The surface this antibody Fv covers on its target, a DUF952 domain-containing protein, is mostly loops with short stretches of helix. Small alanines and glycines leave the backbone accessible, while arginines and aspartates give the patch a mixed charge.

Target sequence: MLIFKIFRRSEWDDFRRAGATAGAPVDLADGYIHFSTAAQVAETAAKHFTAESDLVLVAIDPDRAGPDLKWEPSRGEQLFPHLYRRLTLDDVVWDKSLPLGATGHIFPEGLW

Starting binder: VH: QVQLVQSGAEVKKPGASVKVSCKASGYTFTHHQINWVRQAPGQGLEWMGEIIIYRGRAYYDEKFQGRVTMTRDTSISTAYMELSRLRSDDTAVYYCARASPHSRLHFAYWGQGTTVTVSS VL: DIQMTQSPSFLSASVGDRVTITCRASQSIYQALAWYQQKPEKAPKRLIYKASTLSSGVPSRFSGSGSGTEFTLTISSLQPEDFATYYCQQYASVSWTFGQGTKLEIK

This is the structural model for those sequences.
């Protein structure tokens, strides 16, 4: 099963240009790169990217990420995937636009 | 306990290459990254790059791109840094370093350093 | 690249003094800053990370503060073993950079 990160367009463009990213400001503060499962990602978009357009949904294979990926509790006891290294383009399975629709972001079919 | 033990001092001529080794112990080698940092005499610290041990993939600082290669051999828990087309201003102590277990972003463990002298 | 500028480059002080070293980033690095101590012929030792979190085993006379672009390392009462060179390091970008260093010497 894939895991996901939502990028703002400028963050994604910088990542593509550099070949790697240290993460968003929240990732730097926490010391690891935050990801979401398919079950978590819609809530992430609603809570942290409310009404934002020009987003990119990026998919990572946990097996390809390897042992630097850890599943850790966040607030509320749910486990979230955390990457304890820089994210590289080699880690990315696919990227897709995450457009903003009338009632929230429109996710690609088949995430679940 | 985490240890990083580096290869011995090297004297090289301009135009040659040098390969420094860093043998890790006290932890699961494939579960962490190795960074390389150098320090010219009387100068500060300069980050050169990071290798992701599990993947065998490295990210290099732009100023070393094209001259540096970082590799590893997981069967002997050893990381390598090779610098080619050496110049006199490559004279420095070269360190390998690893992050603490609680963060990937700053270096809790350092090798003892390897002095590389480049002189004609 | 994010440039890190330390001041002063050189500091002369006496045992018991309170000293402050500053580090300025060319753009915001949030709190992604670490401080290192280096003695002659030795590898650096990490003192502080996340701008203000003290590493295990580091004496409480060391403290760090700051966020964004301005950061400080403070030694509240200088001890003989504190005479060393101090470096800041940003880890906010993909290419990590150090300040040029502050050499702290006995007066």
């Amino acid at each position: 099963m894939l895991i996901f990160k939502i990028f703002r367009r400028s963050e994604w463009d910088d990542f593509r240009r550099a070949g790697a990213t240290a993460g968003a400001p929240v990732d730097l503060a926490d010391g690891y790169i935050h990801f979401s499962t398919a079950a978590q990602v819609a809530e992430t978009a609603a809570k942290h990217f409310t009404a934002e357009s020009d987003l990119v949904l990026v998919a990572i294979d946990p097996d390809r990420a390897g042992p630097d990926l850890k599943w850790e509790p966040s607030r509320g006891e749910q486990l979230f995937p955390h990457l304890y290294r820089r994210l590289t383009l080699d880690d990315v399975v696919w990227d897709k636009s995450l457009p903003l629709g009338a009632t929230g972001h429109i996710f690609p079919e088949g995430l679940w | 306990q985490v240890q990083l033990v580096q290869s011995g001092a090297e004297v090289k001529k301009p135009g040659a290459s040098v390969k420094v080794s860093c043998k890790a112990s006290g932890y699961t080698f494939t579960h962490h990254q190795i960074n390389w940092v150098r320090q010219a005499p009387g100068q500060g610290l300069e980050w050169m790059g990071e290798i992701i041990i599990y993947r065998g993939r490295a990210y290099y600082d732009e100023k070393f791109q094209g001259r540096v290669t970082m590799t590893r051999d997981t069967s002997i828990s050893t990381a390598y840094m090779e610098l080619s087309r050496l110049r006199s201003d490559d004279t420095a102590v070269y360190y390998c370093a690893r992050a603490s277990p609680h963060s990937r972003l700053h270096f809790a463990y350092w090798g003892q350093g390897t002095t590389v002298t480049v002189s004609s | 690249d994010i440039q890190m500028t330390q001041s002063p480059s050189f500091l002369s002080a006496s045992v018991g003094d309170r000293v402050t070293i500053t580090c300025r980033a060319s753009q915001s690095i949030y709190q992604a800053l670490a401080w290192y101590q280096q003695k002659p012929e030795k590898a650096p030792k990490r003192l502080i990370y996340k701008a203000s979190t003290l590493s295990s085993g580091v004496p409480s006379r060391f403290s760090g503060s700051g966020s964004g672009t301005e950061f400080t390392l403070t030694i509240s009462s200088l001890q003989p073993e504190d005479f060393a060179t101090y470096y800041c390091q940003q880890y906010a970008s993909v290419s990590w950079t150090f300040g040029q260093g502050t050499k702290l010497e006995i007066k």

All structures and binding effects here are predicted, not measured. Binder residues carry H: or L: for the heavy or light chain, and target residues have no prefix. Numbering runs sequentially along each chain rather than following an antibody scheme. Each design is compared with the baseline, the best design so far.

Problem: H:R57, in CDR-H2, forms a salt bridge with D90. Would H:R57S outcompete the starting baseline for the target?

Solution: Yes, the prediction is that it would, and H:R57S joins the baseline. Serine makes no steady target contact, so the contacts don't explain the gain. An exposed salt bridge may simply be worth less than it looks.

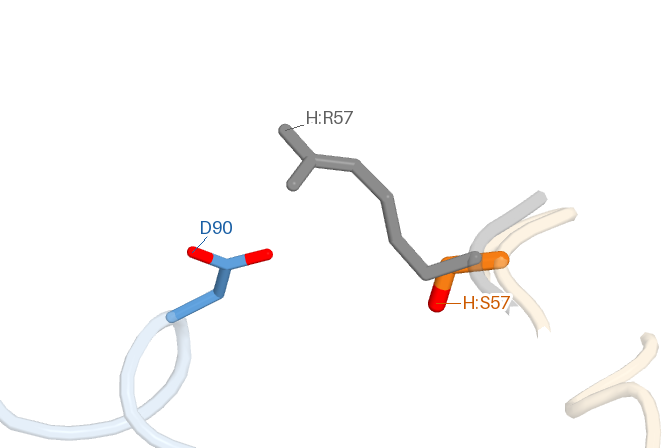
H:R57S beside D90, with the old side chain gray, the new one orange and the target blue. These views use one predicted model apiece and draw its polar contacts as dashes; the text follows the consensus of the predictions, so the two can differ.

Problem: H:Y54 in CDR-H2 rests on G66 and P67, and L:Y30 in CDR-L1 lies against P25 and L28. Does H:Y54E+L:Y30N bind less well than the baseline?

Solution: Yes, it is predicted to bind far less well, and no reliable bound arrangement emerges. Aromatic rings stack well on prolines, so losing both pairings may be the cause, though neither mutation is tested alone.

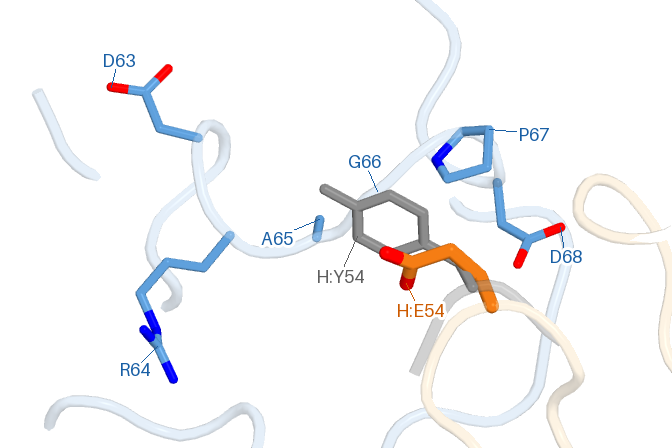
H:Y54E and the target stretch from D63 to D68.

Problem: H:Y54 covers G66 and P67, while H:Y59, also in CDR-H2, touches A20 and R86. Should H:Y54N+H:Y59R be considered a gain-of-binding design?

Solution: No, it loses predicted binding. Asparagine still touches P67 and hydrogen-bonds to D68, while arginine bonds to the A18 backbone but sits against the positive R86. Charge repulsion, lost aromatic surface or both may outweigh the new bonds.

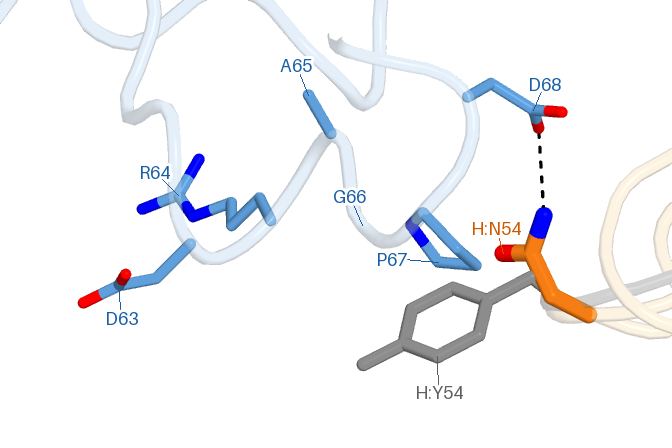
H:Y54N near target residues G66, P67 and D68.

Problem: H:S103, in CDR-H3, only grazes G31 and Y84. Does H:S103R reduce binding?

Solution: No, modelled binding holds, and the baseline stays as it is. Arginine merely brushes D30, forming no salt bridge, which suggests that its charge finds little use here.

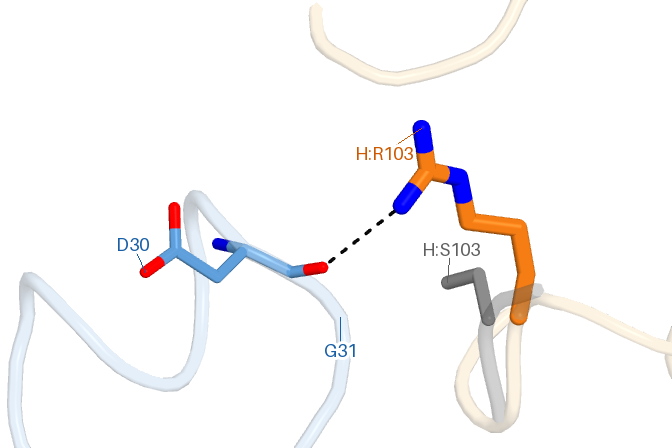
H:S103R with target residues D30 and G31.

Problem: H:L105, in CDR-H3, sits against L28 and G31. Were the binder to carry H:L105D, how would it fare?

Solution: It is predicted to be on par with the baseline, which keeps leucine. Aspartate has no lasting contact, but H:R104 picks up G31 and Y32, and L:W96 meets R86, perhaps compensating.

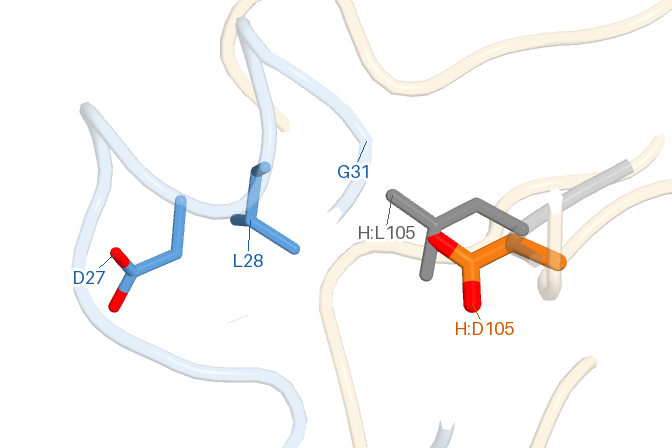
H:L105D with target residues D27, L28 and G31.

Problem: H:R55, in CDR-H2, makes a salt bridge with D91 while lying near the positive R85. Suppose H:R55D were introduced. What would happen to binding?

Solution: It is expected to weaken sharply, and the binder can no longer be placed with confidence. Reversing the charge probably turns attraction to D91 into repulsion, with D90 also nearby, outweighing any relief beside R85.

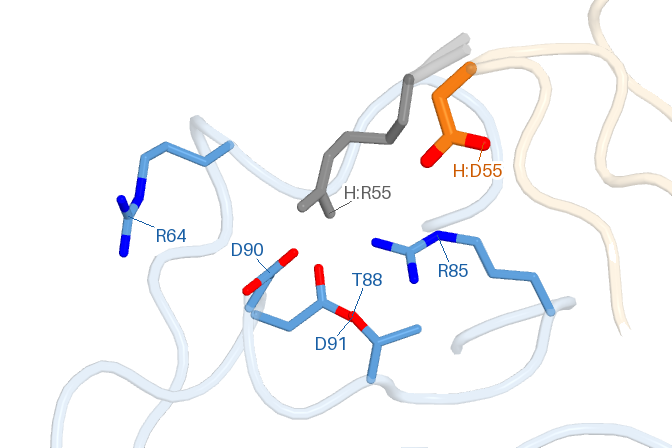
H:R55D with target residues R85, D90 and D91.

Problem: H:Y59 contacts A20 and R86, while L:Y91 in CDR-L3 skims A22 and L28. Would H:Y59W+L:Y91P outcompete the baseline?

Solution: Plausibly not; they look evenly matched in the prediction, and neither mutation is kept. Tryptophan extends its reach to G19 and T88, and proline stays as marginal as the tyrosine it replaces. Both effects could be small, or they could cancel.

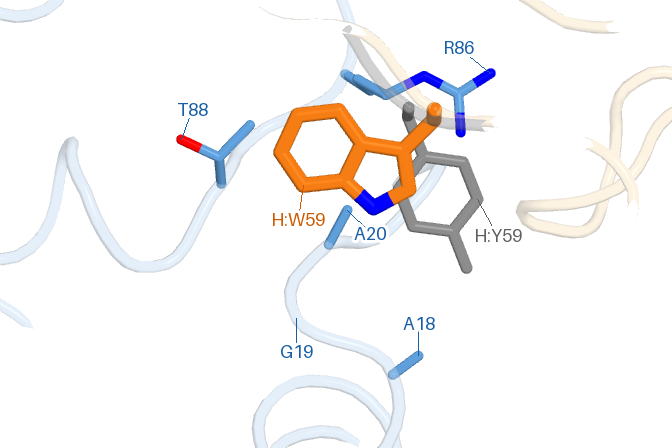
H:Y59W with target residues G19, A20, R86 and T88.

Problem: The ring of H:Y59 lies against A20 and R86. Should H:Y59P count as a gain-of-binding mutation?

Solution: No, computed binding falls. Proline touches the same two residues, but contacts shift elsewhere: CDR-H2 gains some, while H:Q33 loses its hydrogen bond to the Y84 backbone and L:A32 leaves L28. Proline's constrained backbone may change how the binder sits.

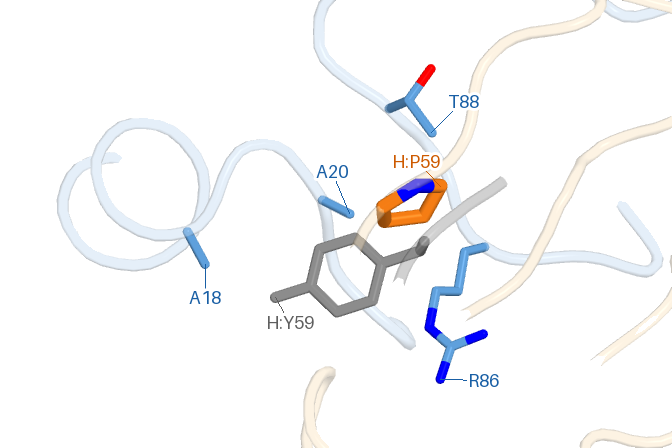
H:Y59P with target residues A18, A20, R86 and T88.

Problem: H:Y59W now comes alone, again replacing the tyrosine on A20 and R86. Does it reduce binding?

Solution: No, predicted binding holds, and tyrosine stays in the baseline. Tryptophan keeps both contacts and adds T88, so either aromatic ring seems sufficient. The result also suggests that L:Y91P matters little in the earlier pair.

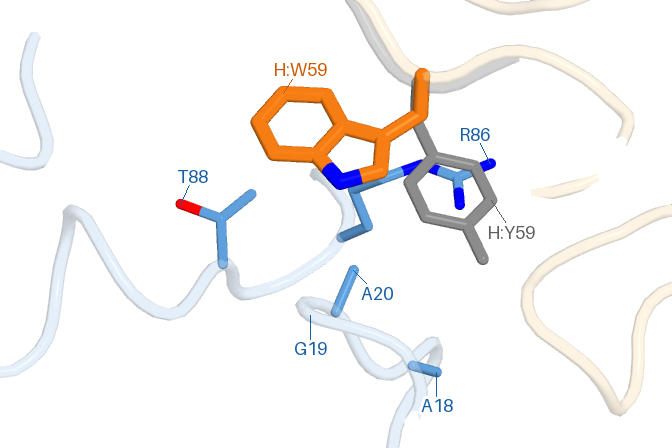
H:Y59W beside target residues A20, R86 and T88.

Problem: H:P101 in CDR-H3 scarcely reaches K70 and Y84, and L:Q31 in CDR-L1 has no stable target contact. How would a binder carrying H:P101D+L:Q31E fare?

Solution: Likely better, by the prediction, and both mutations enter the baseline. Their contacts are essentially unchanged and don't explain why. Longer-range attraction between the aspartate and K70 is possible, but the gain cannot be assigned to either mutation.

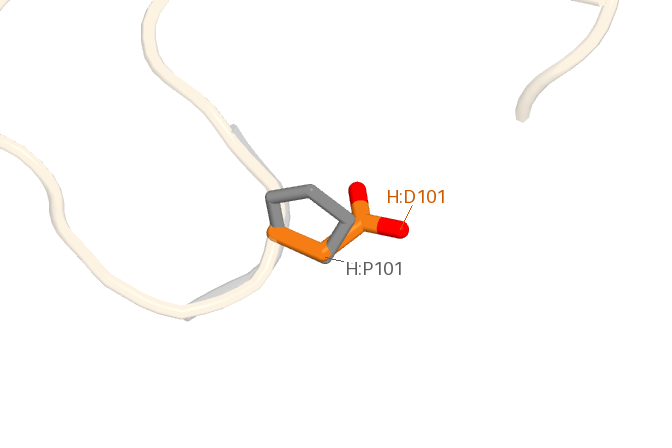
H:P101D, with no target residue close enough to be drawn.

Problem: H:R104, in CDR-H3, touches A22, I33, Y84 and R85, hydrogen-bonds to the backbones of A22 and R85, and pairs its own backbone with that of G31. Suppose H:R104S were introduced. What would happen?

Solution: Probably little change in modelled binding, so arginine stays. Serine keeps the G31 backbone pairing and the Y84 contact, and adds another hydrogen bond to G31. Arginine's extra contacts may only just repay the cost of partly burying its charge.

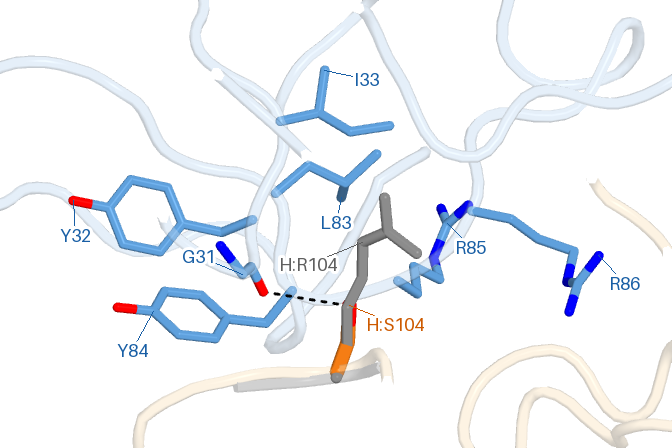
H:R104S with target residues G31, I33, Y84 and R85.

Problem: H:T30, in CDR-H1, sits at the fringe of P67 and D68. Would H:T30V outcompete the baseline?

Solution: Plausibly not; the two are computed to be evenly matched, and threonine remains. The similarly sized valine is just as peripheral, which probably explains the tolerance.

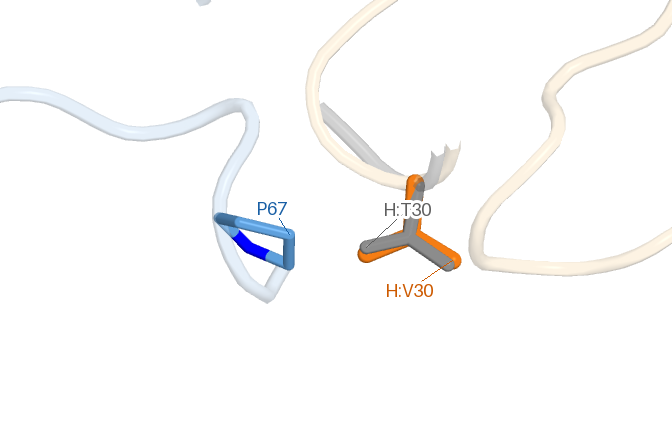
H:T30V near target residue P67.

Problem: The baseline's H:D101 makes only glancing contact with K70 and Y84. Does the H:D101W design bind less well?

Solution: Yes, predicted binding is far weaker. Tryptophan presses against K70, but H:R104 loses its hydrogen bonds to A22 and G31, and H:L105 leaves L28. The bulky ring probably displaces CDR-H3, and losing the negative charge may add to the cost.

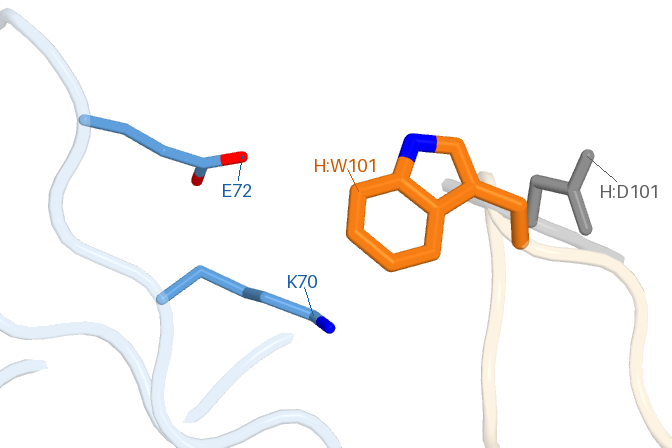
H:D101W with target residues K70 and E72.

Problem: H:S103 lightly brushes G31 and Y84, while L:V94 in CDR-L3 nestles against A20 and T21 and hydrogen-bonds through its backbone to R86. Is H:S103G+L:V94S a weaker binder than the baseline?

Solution: Yes, it is predicted to be weaker. Serine keeps the R86 bond but loses A20 and T21, glycine makes no steady contact, and the backbone bond between H:R104 and G31 disappears. Lost nonpolar packing, a floppier CDR-H3 or both could be responsible.

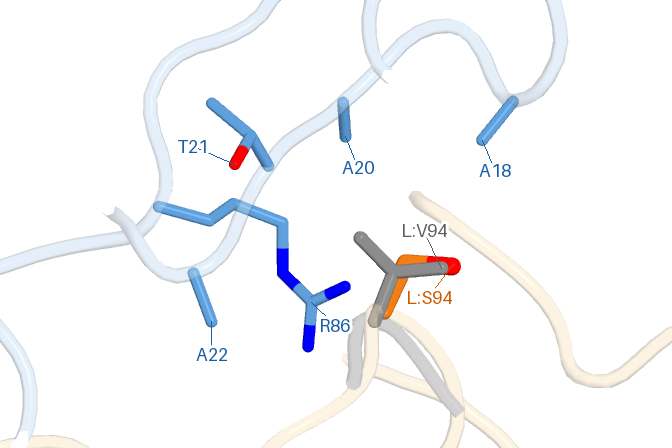
L:V94S with target residues A20, T21 and R86.

Problem: H:H31, in CDR-H1, leans on P67. Should H:H31N be considered a gain-of-binding mutation?

Solution: No, the computed effect is neutral, and histidine stays. Asparagine only skims P67 and D68, so the histidine contact appears to contribute little.

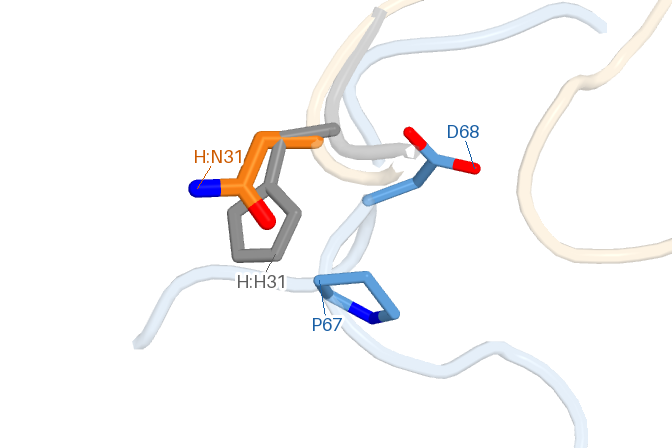
H:H31N with target residues P67 and D68.

Problem: H:R104 lies among A22, I33, Y84 and R85, with hydrogen bonds to the backbones of A22, G31 and R85. Does H:R104F reduce binding?

Solution: No, it increases predicted binding and joins the baseline. Phenylalanine gives up the bonds to A22 and R85, keeps the G31 backbone pairing, and fits against A22, G31, Y32, I33, Y84, R85 and R86. Since serine matches arginine here, this pocket seems to reward a broad, uncharged ring more than polar contacts.

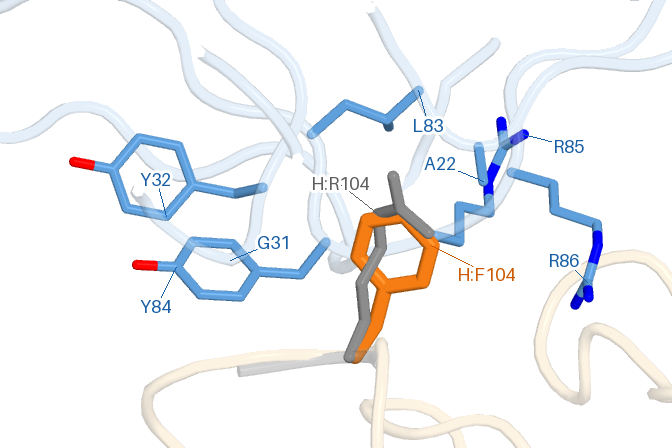
H:R104F among target residues A22, G31, Y32, Y84, R85 and R86.

The best design of the series is H:R57S+H:P101D+H:R104F+L:Q31E. It is predicted to bind far better than the start, with a confidently modelled interface.

Final sequence: VH: QVQLVQSGAEVKKPGASVKVSCKASGYTFTHHQINWVRQAPGQGLEWMGEIIIYRGSAYYDEKFQGRVTMTRDTSISTAYMELSRLRSDDTAVYYCARASDHSFLHFAYWGQGTTVTVSS VL: DIQMTQSPSFLSASVGDRVTITCRASQSIYEALAWYQQKPEKAPKRLIYKASTLSSGVPSRFSGSGSGTEFTLTISSLQPEDFATYYCQQYASVSWTFGQGTKLEIK

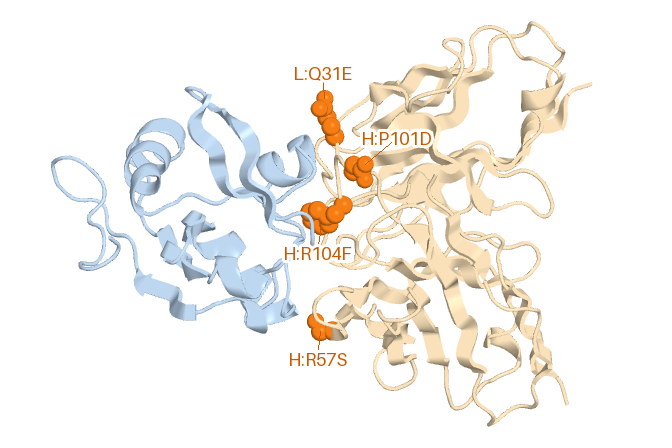
The final complex, with the target pale blue, the binder pale orange and the side chains that differ from the start as orange spheres.

So what does this target want? The predictions favor phenylalanine at H:104, filling the pocket between G31 to I33 and Y84 to R86 while its backbone bonds to G31. They also favor arginine at H:55 opposite D91, tyrosine or tryptophan at H:59, and serine over arginine at H:57. Target R86 is further held by H:W47, L:W96 and a salt bridge from H:E50, though none of these is varied here.

Paired mutations give less certain support for tyrosines at H:54 and L:30 over the target's prolines, valine at L:94 against A20 and T21, and acidic residues at H:101 and L:31. Positions H:30, H:31 and H:105 tolerate the substitutions tried. The predictions argue against a negative charge at H:55, a bulky ring at H:101, proline at H:59, and removing both proline-facing tyrosines at once.